# Replacements in an antibody Fv against a Fusarium DUF4939 domain-containing protein

The target was a DUF4939 domain-containing protein from Fusarium.

Target sequence: MMAEVQQLRTTIRNLQAQMNARPAATTNEGSNERDLGEALKPPKPEPFRGQAADVIPFLTRMKAHFRLYKNKLNTPTKKLLYTASLIQGDAKDWFEPILRDFLENDEEAQDQDTQNIFGNWDNFEQVLKDNFGVVNEE

Starting Fv, numbered sequentially along each chain: VH: EVQLVESGGGLVQPGGSLKLSCAASGFMFSDYVINWVRQAPGKGLEWVARIASKAYDSDTYYADSVKDRFTISRDDSKNTAYLQMNNLKTEDTAVYYCARFDRDDNDDSEYWGQGTLVTVSS VL: QTVVTQEPSLTVSPGGTVTLTCGSSTGAFTDRHRVNWVQQKPGQAPRGLIGSTNNRLSGTPARFSGSLLGGKAALTLSGVQPEDEAEYYCLLLGKFGRVFGGGTKLTVL

Computed backbone of the complex, before any changes:
């Protein structure tokens, strides 16, 4: 598992470096740019099921995935909607009320926790670490 | 100090177009939903449209009465929201307000502009 | 196609107590609904009073309170002052759209 993840990270980094090193393009920056992931079609990231040892590996996989789909997954709400499909097991029981609030209420009417999570990926990372990570002092 | 200032109202004929502006200051504009609300002479308030924050993809929503004729937009680099009004009708005559409604955070605040008058008359 | 209904007018004496209500055509309001209250005096822009059904906004006098009563949103004014004479709108926040009530004209006599 660790060797496989490091191989994938190395492959992604090399391919991204090749793509980023292209000459200055005259193409417009917008919806017409294709994501690297559309060409590579990597397998779907492994789900997170709530184990503390899996928090950091899961977040690492998600951030790698977002780099491959930087145009399609370019806002916090798109990232969190995609990530929701990968939250399973005990983590799903925790996340489902937050996802329901996001889907059923408009932005201003959502609970503060929902707005914080869906409004900023770094906030989601911190909340996931706090709820499922190693040792909290609370 | 938070401020919202509407502009672009005026007199137009039925079938015409206007673009309203809502210039914002005193807050992180890209973090907030912006609403347009109108009030016909002698009538109550009517919600018209809203545009979500940048984090929520600036998604747009419209009242049925203006759907397909009005377009709300925002330019976060200019701290400005817009309402493009096309195919205007006499029933669109109103004072148009932009507003930032209260949300569940520590601010406990709601802000309204002074309004801009749109008159649609033959 | 939600319709939000308010009393068209109410009258109260200075120092009195009055409750304005806001009901929905689609059913009773619950604690999952968000209802705001807005005051408008003649010739002025609207002013927010209450957010999230019962949260008094900054600058709203303590005599204003928001609540749910019998499946309706309620705005209660205790110790009404002459300057409270205004039109009051409730606003129902919804996922796809937002609906103002028709407004209540409060007269202080």
């Amino acid at each position: 598992m660790m060797a496989e993840v490091q191989q994938l990270r190395t492959t992604i980094r090399n391919l991204q470096a090749q793509m980023n090193a292209r000459p200055a393009a005259t193409t417009n920056e917008g919806s017409n740019e294709r994501d690297l992931g559309e060409a590579l079609k990597p397998p779907k990231p492994e789900p997170f099921r709530g184990q503390a040892a899996d928090v950091i590996p899961f977040l690492t996989r998600m951030k790698a995935h977002f780099r491959l789909y930087k145009n399609k997954l370019n806002t916090p709400t798109k990232k969190l909607l995609y990530t929701a499909s990968l939250i399973q097991g005990d983590a799903k029981d925790w996340f489902e009320p937050i996802l329901r609030d996001f889907l059923e209420n408009d932005e201003e009417a959502q609970d503060q926790d929902t707005q914080n999570i869906f409004g900023n990926w770094d906030n989601f990372e911190q909340v996931l670490k706090d709820n499922f990570g190693v040792v909290n002092e609370e | 100090e938070v401020q919202l200032v509407e502009s672009g109202g005026g007199l137009v004929q039925p079938g015409g177009s206007l673009k309203l502006s809502c210039a914002a200051s005193g807050f992180m504009f890209s973090d907030y939903v912006i609403n347009w609300v109108r009030q016909a002479p002698g009538k109550g308030l009517e919600w018209v449209a809203r545009i979500a924050s940048k984090a929520y993809d600036s998604d747009t929503y419209y009242a049925d009465s203006v759907k397909d004729r009005f377009t709300i937009s925002r330019d976060d680099s200019k701290n400005t929201a817009y309402l493009q009004m096309n195919n205007l009708k006499t029933e669109d005559t109103a004072v148009y307000y932009c507003a930032r409604f209260d949300r569940d955070d520590n601010d406990d605040s709601e802000y309204w502009g002074q309004g801009t008058l749109v008159t649609v008359s033959s | 196609q939600t319709v939000v209904t308010q009393e068209p007018s109410l009258t109260v004496s200075p120092g009195g107590t009055v409750t304005l209500t806001c009901g929905s055509s689609t059913g009773a309001f619950t604690d999952r609904h968000r209802v705001n209250w807005v005051q408008q005096k003649p010739g002025q822009a609207p002013r927010g009073l209450i957010g999230s059904t019962n949260n008094r906004l900054s600058g709203t006098p303590a005599r204003f309170s928001g609540s749910l009563l019998g499946g309706k949103a309620a705005l209660t004014l205790s110790g009404v002052q002459p300057e409270d004479e205004a039109e009051y709108y409730c606003l129902l926040l919804g996922k796809f759209g937002r609906v103002f009530g028709g407004g209540t004209k409060l007269t202080v006599l």

All structures and outcomes were computed predictions, and binding was never measured.

## The VH loops around target Thr77, Glu107 and Glu108

Round 1 combined VH S53K, VH D57T and VL R98Y. VH Ser53 had hydrogen-bonded to target Glu107, VH Asp57 had done so to target Thr75 and Thr77, and VL Arg98 had formed salt bridges with target Asp106 and Glu108. The predicted binding call was a loss against the starting design, which remained the reference. No reliable pose emerged, although disruption of these polar contacts was a plausible cause.

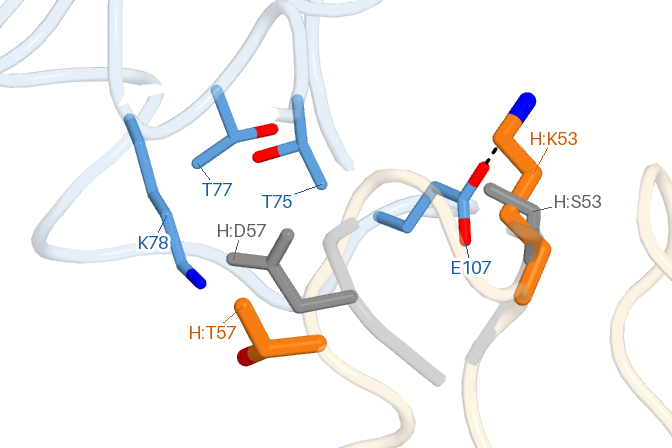
VH D57T and S53K beside target Thr75, Thr77, Lys78 and Glu107, with old side chains gray, new ones orange and target residues blue. Dashes in these pictures mark polar contacts in a single prediction; some don't hold up in repeat predictions, and the text doesn't count them.

Round 2 introduced VH D31M, V33D and Y56V. Asp31 had grazed target Glu107, and Val33 had rested against target Glu107 and Glu108. Tyr56 had lain against target Thr77, Phe102, Glu107 and Gln110, hydrogen-bonding to the last. Binding was expected to be weaker than that of the reference. The variant could not be placed with confidence. A carboxylate beside two glutamates may have been repelled, and valine probably could not span the tyrosine's site.

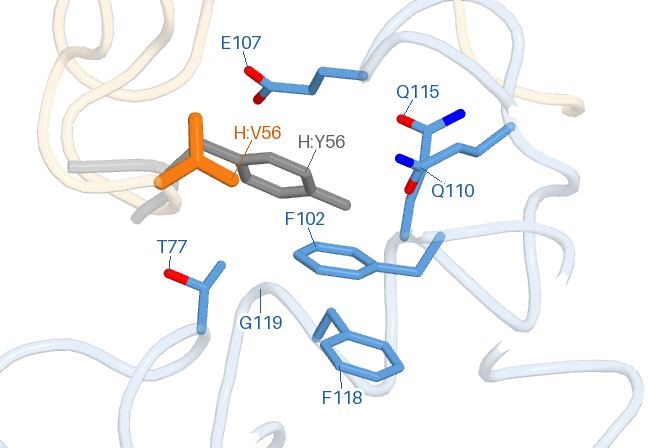
VH Y56V, overlaid on the reference pose, near target Thr77, Phe102, Glu107 and Gln110.

Round 3 paired VH V33N, at the valine touching the two target glutamates, with VH D108R, at a position without lasting target contact. In the prediction, the Fv appeared to bind less tightly. Its pose was uncertain. Loss of the valine's nonpolar packing offered one explanation, but an indirect effect of the charge reversal could not be excluded.

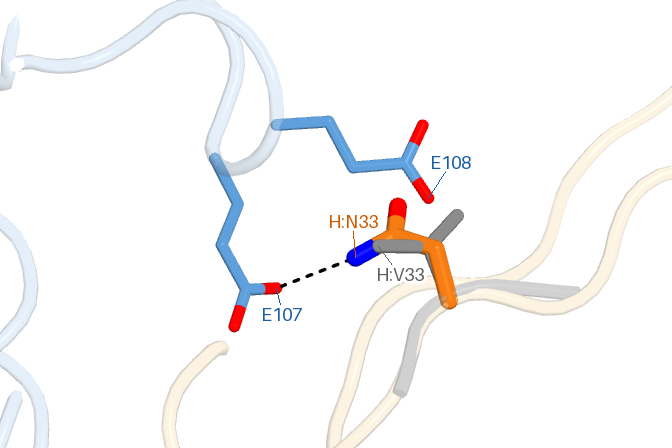
VH V33N beside target Glu107 and Glu108.

## The CDR3 loops near target Asp106 and Gln112

Round 4 tested VH D105S and VL G94L. The aspartate had made no persistent contact, and the glycine had only brushed target Asp106. The model suggested that this Fv might well bind more avidly, and it became the reference. VH Ser105 lightly touched target Gln112, VL Leu94 remained marginal to target Asp106, and VH Arg50 stopped packing against that aspartate. These contacts did not explain the gain.

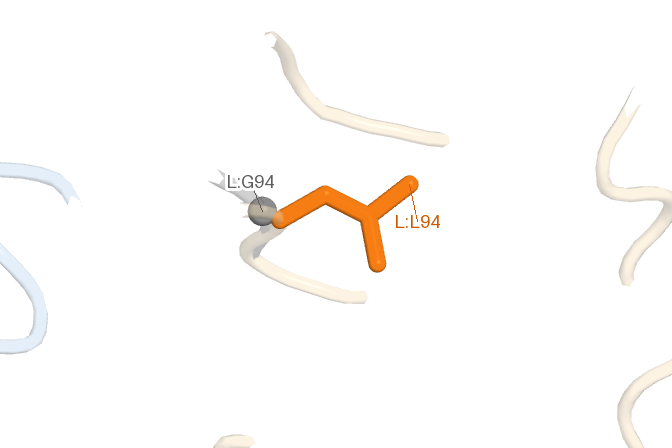
VL G94L, with the earlier Fv overlaid on the variant's pose and no target residue close enough to draw.

## The VH contact surface

Round 5 combined VH V33T, A52Q and F101Y. Val33 had contacted target Glu107 and Glu108, Ala52 had skimmed the former, and Phe101 had leaned on the latter. Their net effect was to reduce predicted binding. VH Thr33 hydrogen-bonded to target Glu107, VH Gln52 packed against it, and VH Tyr101 kept the contact with target Glu108. The added contacts may not have repaid the cost of burying polar groups.

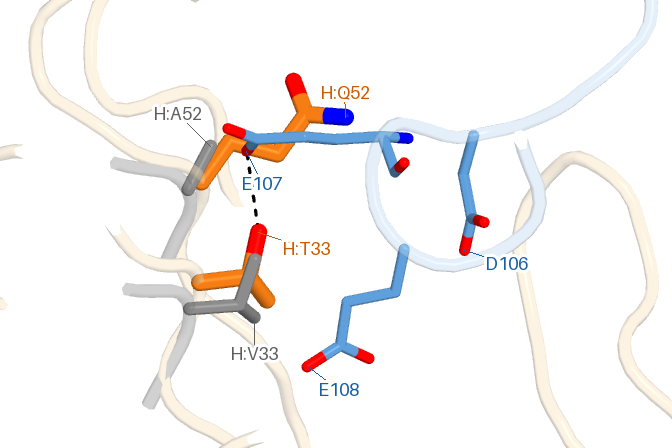
VH V33T and A52Q beside target Asp106, Glu107 and Glu108.

Round 6 introduced VH Y56V and D57H. In the reference, the tyrosine's contacts also included target Phe118, while the aspartate hydrogen-bonded to target Thr75 and Thr77 and lay against target Lys78. The computed call was a large loss. No dependable pose was obtained, but removing both the ring and its neighboring hydrogen-bond acceptor probably loosened CDR-H2.

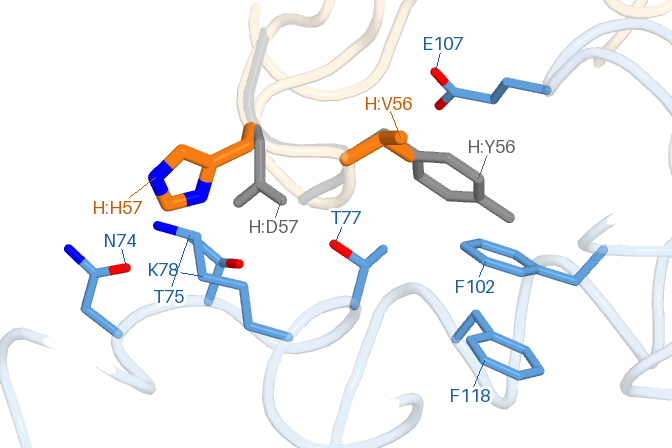
VH Y56V and D57H, overlaid on the reference pose, near target Thr75, Thr77, Lys78, Phe102 and Phe118.

Round 7 tested VH V33M and S53Y. Both original residues had engaged target Glu107, the valine by packing and the serine by hydrogen bonds. Binding was expected to be far weaker than that of the reference. The geometry remained unresolved, though two bulkier side chains could have crowded the glutamate.

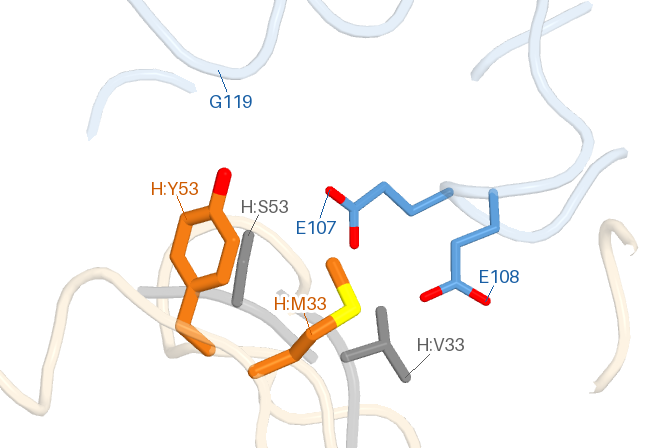
VH V33M and S53Y beside target Glu107, Glu108 and Gly119.

Round 8 paired VH Y56N with VH R103Y. The tyrosine had reached target Phe102 and Phe118, while the arginine had touched target Glu108 and hydrogen-bonded to target Gln115. The modelled Fv appeared to bind much less tightly. New contacts could not be assigned, but asparagine was presumably too small and polar to substitute for the ring.

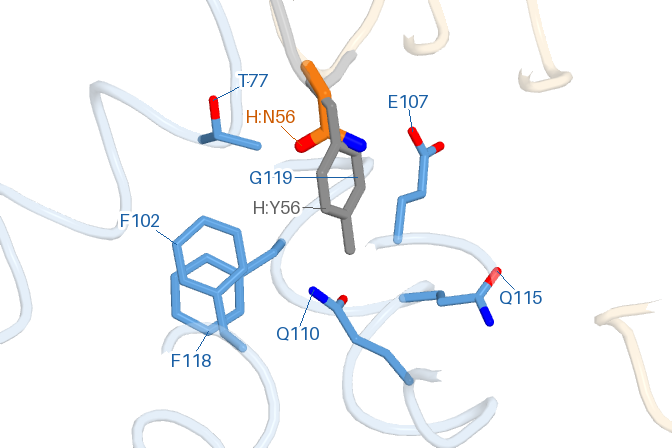
VH Y56N, overlaid on the reference pose, near target Phe102, Glu107, Gln110 and Phe118.

Round 9 combined VH N35D, Y56P and S105R. Asn35 had hydrogen-bonded to target Glu108, Tyr56 had filled its site by the target phenylalanines, and Ser105 had grazed target Gln112. By prediction, the Fv might well bind far less avidly. It had no trustworthy pose. Aspartate would confront the glutamate with like charge, and proline would remove the aromatic contacts while constraining the loop.

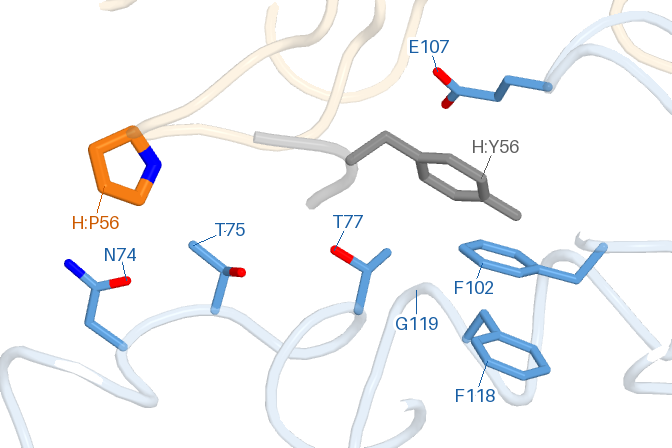
VH Y56P, overlaid on the reference pose, near target Thr77, Phe102, Glu107 and Phe118.

## The acidic stretch from target Glu104 to Asp111

Round 10 introduced VH F101V, VH D104S and VL R98K. The phenylalanine had packed against target Glu108. The aspartate had shared a backbone hydrogen bond with that glutamate and touched target Gln110, while lying near target Asp111. The arginine had bridged target Asp106 and Glu108. Together, the replacements greatly boosted predicted binding, and the variant became the reference. VL Lys98 kept only the salt bridge to target Glu108, VH Val101 scarcely reached that residue, and VH Ser104 brushed target Gln112 and Gln115. Relief of repulsion from target Asp111 was a likely contributor, although no replacement was tested alone.

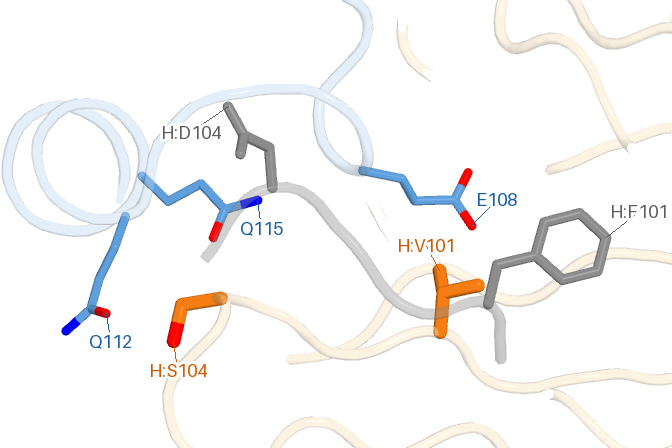
VH D104S and F101V near target Glu108, Gln112 and Gln115, with the earlier Fv overlaid on the variant's pose.

Round 11 paired VH V33K with VL R32H. The valine had rested on target Glu107 and Glu108, whereas the arginine had no stable contact in the reference. The predicted call was a large loss. VH Lys33 packed only against target Glu108, VH Ser53 lost its hydrogen bonds to target Glu107, and VH Tyr56 left target Thr77, although VL gained some contacts. Despite its complementary charge, lysine was probably too long for this site.

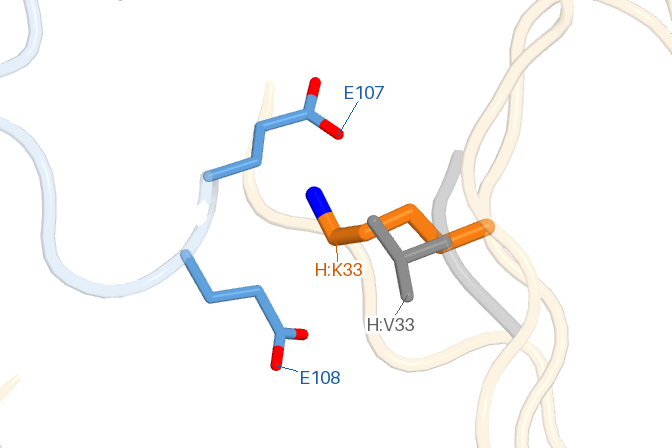
VH V33K beside target Glu107 and Glu108.

Round 12 tested VH N35Y with VL L93V and K95V. The asparagine had hydrogen-bonded to target Glu108, the leucine had skimmed target Glu108 and Ala109, and the lysine had lain against target Glu104. Binding was expected to be weaker than that of the reference. VH Tyr35 retained a hydrogen bond to target Glu108, VL Val93 packed against that residue, and VL Val95 met target Glu104 and Asn105. The loss may have reflected removal of a positive charge near the acidic stretch, or the new proximity of VL Arg32 to target Arg100.

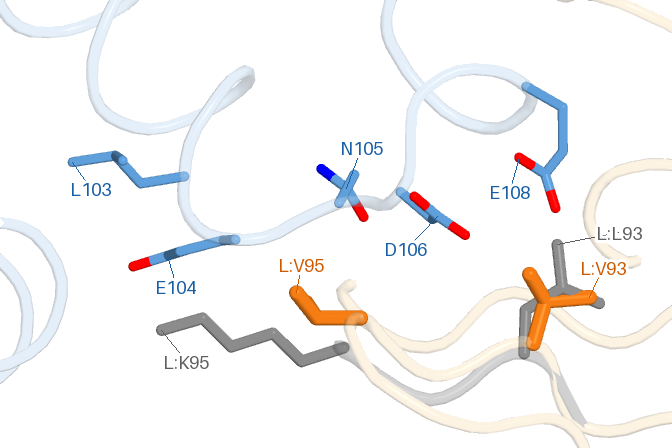
VL K95V and L93V near target Glu104, Asn105 and Glu108, with the earlier Fv overlaid on the variant's pose.

## CDR-H2 and CDR-H3

Round 13 combined VH Y56G, R103K and S104T. Tyr56 had packed broadly between target Thr77 and the phenylalanines, whereas Arg103 had only grazed target Gln115, and Ser104 target Gln112 and Gln115. In the model, the Fv appeared to bind much less tightly. VH Thr104 packed against target Gln112, but the pose shifted, VH Gly56 barely reached target Glu107, and VH Ala55 and Asp57 lost hydrogen bonds to the target threonines. This suggested that the ring helped hold its neighbors in register.

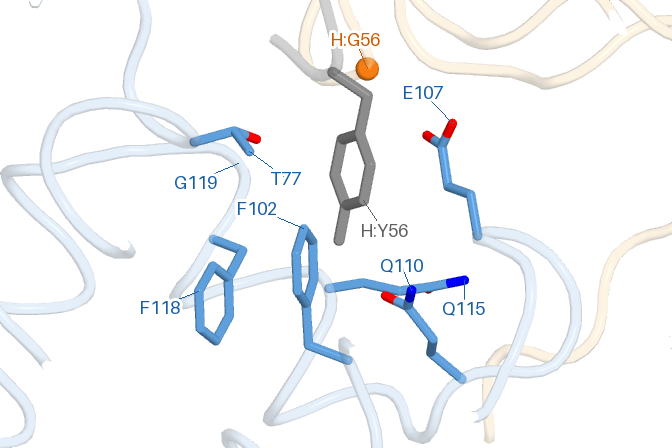
VH Y56G near target Thr77, Phe102, Glu107, Gln110 and Phe118.

Round 14 introduced VH D102P with the reversions VH V101F and S105D. Asp102 had lacked a steady contact, Val101 had brushed target Glu108, and Ser105 had brushed target Gln112 and Gln115. The prediction was that the Fv might well bind more avidly, and it became the reference. VH Phe101 and Pro102 lightly touched target Glu108, VH Asp105 made no lasting contact, and VL Phe96 gained packing against target Asn105. Proline may have stiffened CDR-H3 favorably, but the contacts alone did not establish a cause.

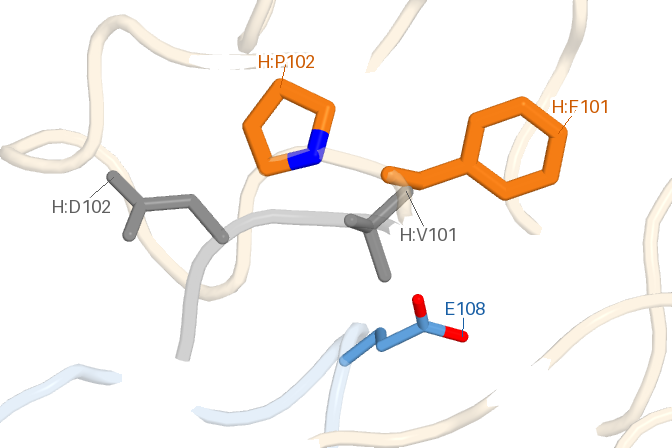
VH V101F and D102P near target Glu108, with the earlier Fv overlaid on the variant's pose.

Round 15 paired VH S53G and Y56E. The serine had hydrogen-bonded to target Glu107, and the tyrosine had packed against that glutamate and the nearby target phenylalanines. The pair's effect was to reduce predicted binding sharply. The pose moved, VH Gly53 only skimmed target Glu107, VH Glu56 brought like charge beside it, and VH Ala55 lost contacts with target Pro76 and Thr77. Repulsion probably compounded the loss of packing and hydrogen bonds.

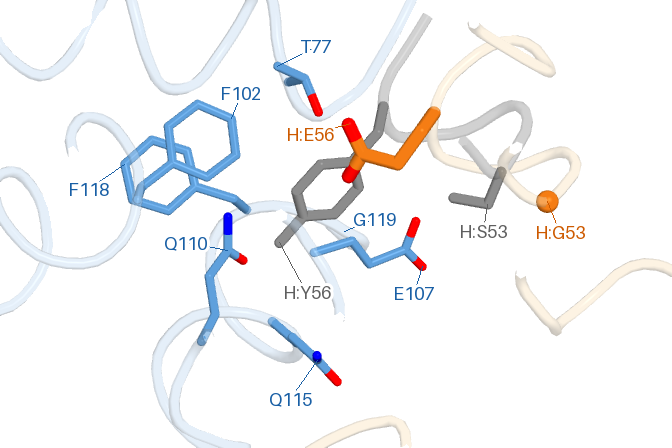
VH Y56E and S53G near target Thr77, Phe102, Glu107 and Phe118.

## The interface as a whole

The best design came from round 14 and was predicted to bind far better than the start. It carried VH D102P and D104S with VL G94L and R98K.

Its sequence: VH: EVQLVESGGGLVQPGGSLKLSCAASGFMFSDYVINWVRQAPGKGLEWVARIASKAYDSDTYYADSVKDRFTISRDDSKNTAYLQMNNLKTEDTAVYYCARFPRSDNDDSEYWGQGTLVTVSS VL: QTVVTQEPSLTVSPGGTVTLTCGSSTGAFTDRHRVNWVQQKPGQAPRGLIGSTNNRLSGTPARFSGSLLGGKAALTLSGVQPEDEAEYYCLLLLKFGKVFGGGTKLTVL

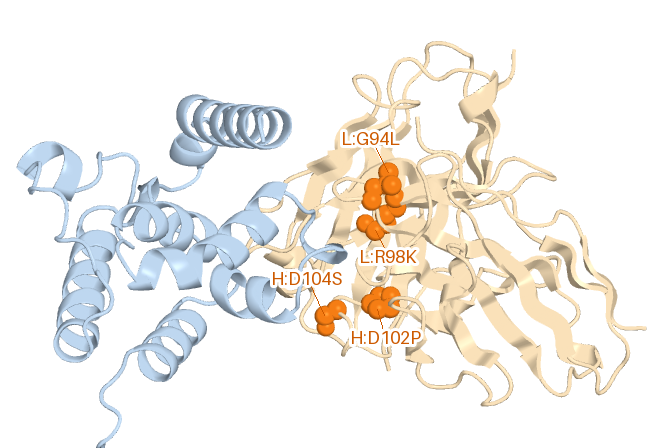
The whole complex, with the target pale blue, the Fv pale orange and side chains differing from the start as orange spheres.

The predictions favored a CDR-H2 with an aromatic VH Tyr56 against target Phe102 and Phe118, a small hydrogen-bonding VH Ser53 at target Glu107, and VH Ala55 and Asp57 bonded to the target's Thr75 to Thr77 segment. Around target Glu108, they favored compact, nonpolar VH Val33, a hydrogen-bond donor in VH Asn35 and a cation in VL Lys98. VH Arg50, VH Arg103 and VL Arg34 supplied further salt bridges to target Asp106, Glu107 and Asp111, respectively.

Because replacements always came in groups, these preferences were inferences. On that basis, the predictions favored avoiding loss of the ring at VH 56, bulky residues at VH 53, larger or polar residues at VH 33, and carboxylates directly facing the target's acidic stretch. Positive charge appeared to suit this surface only where the side chain also fitted.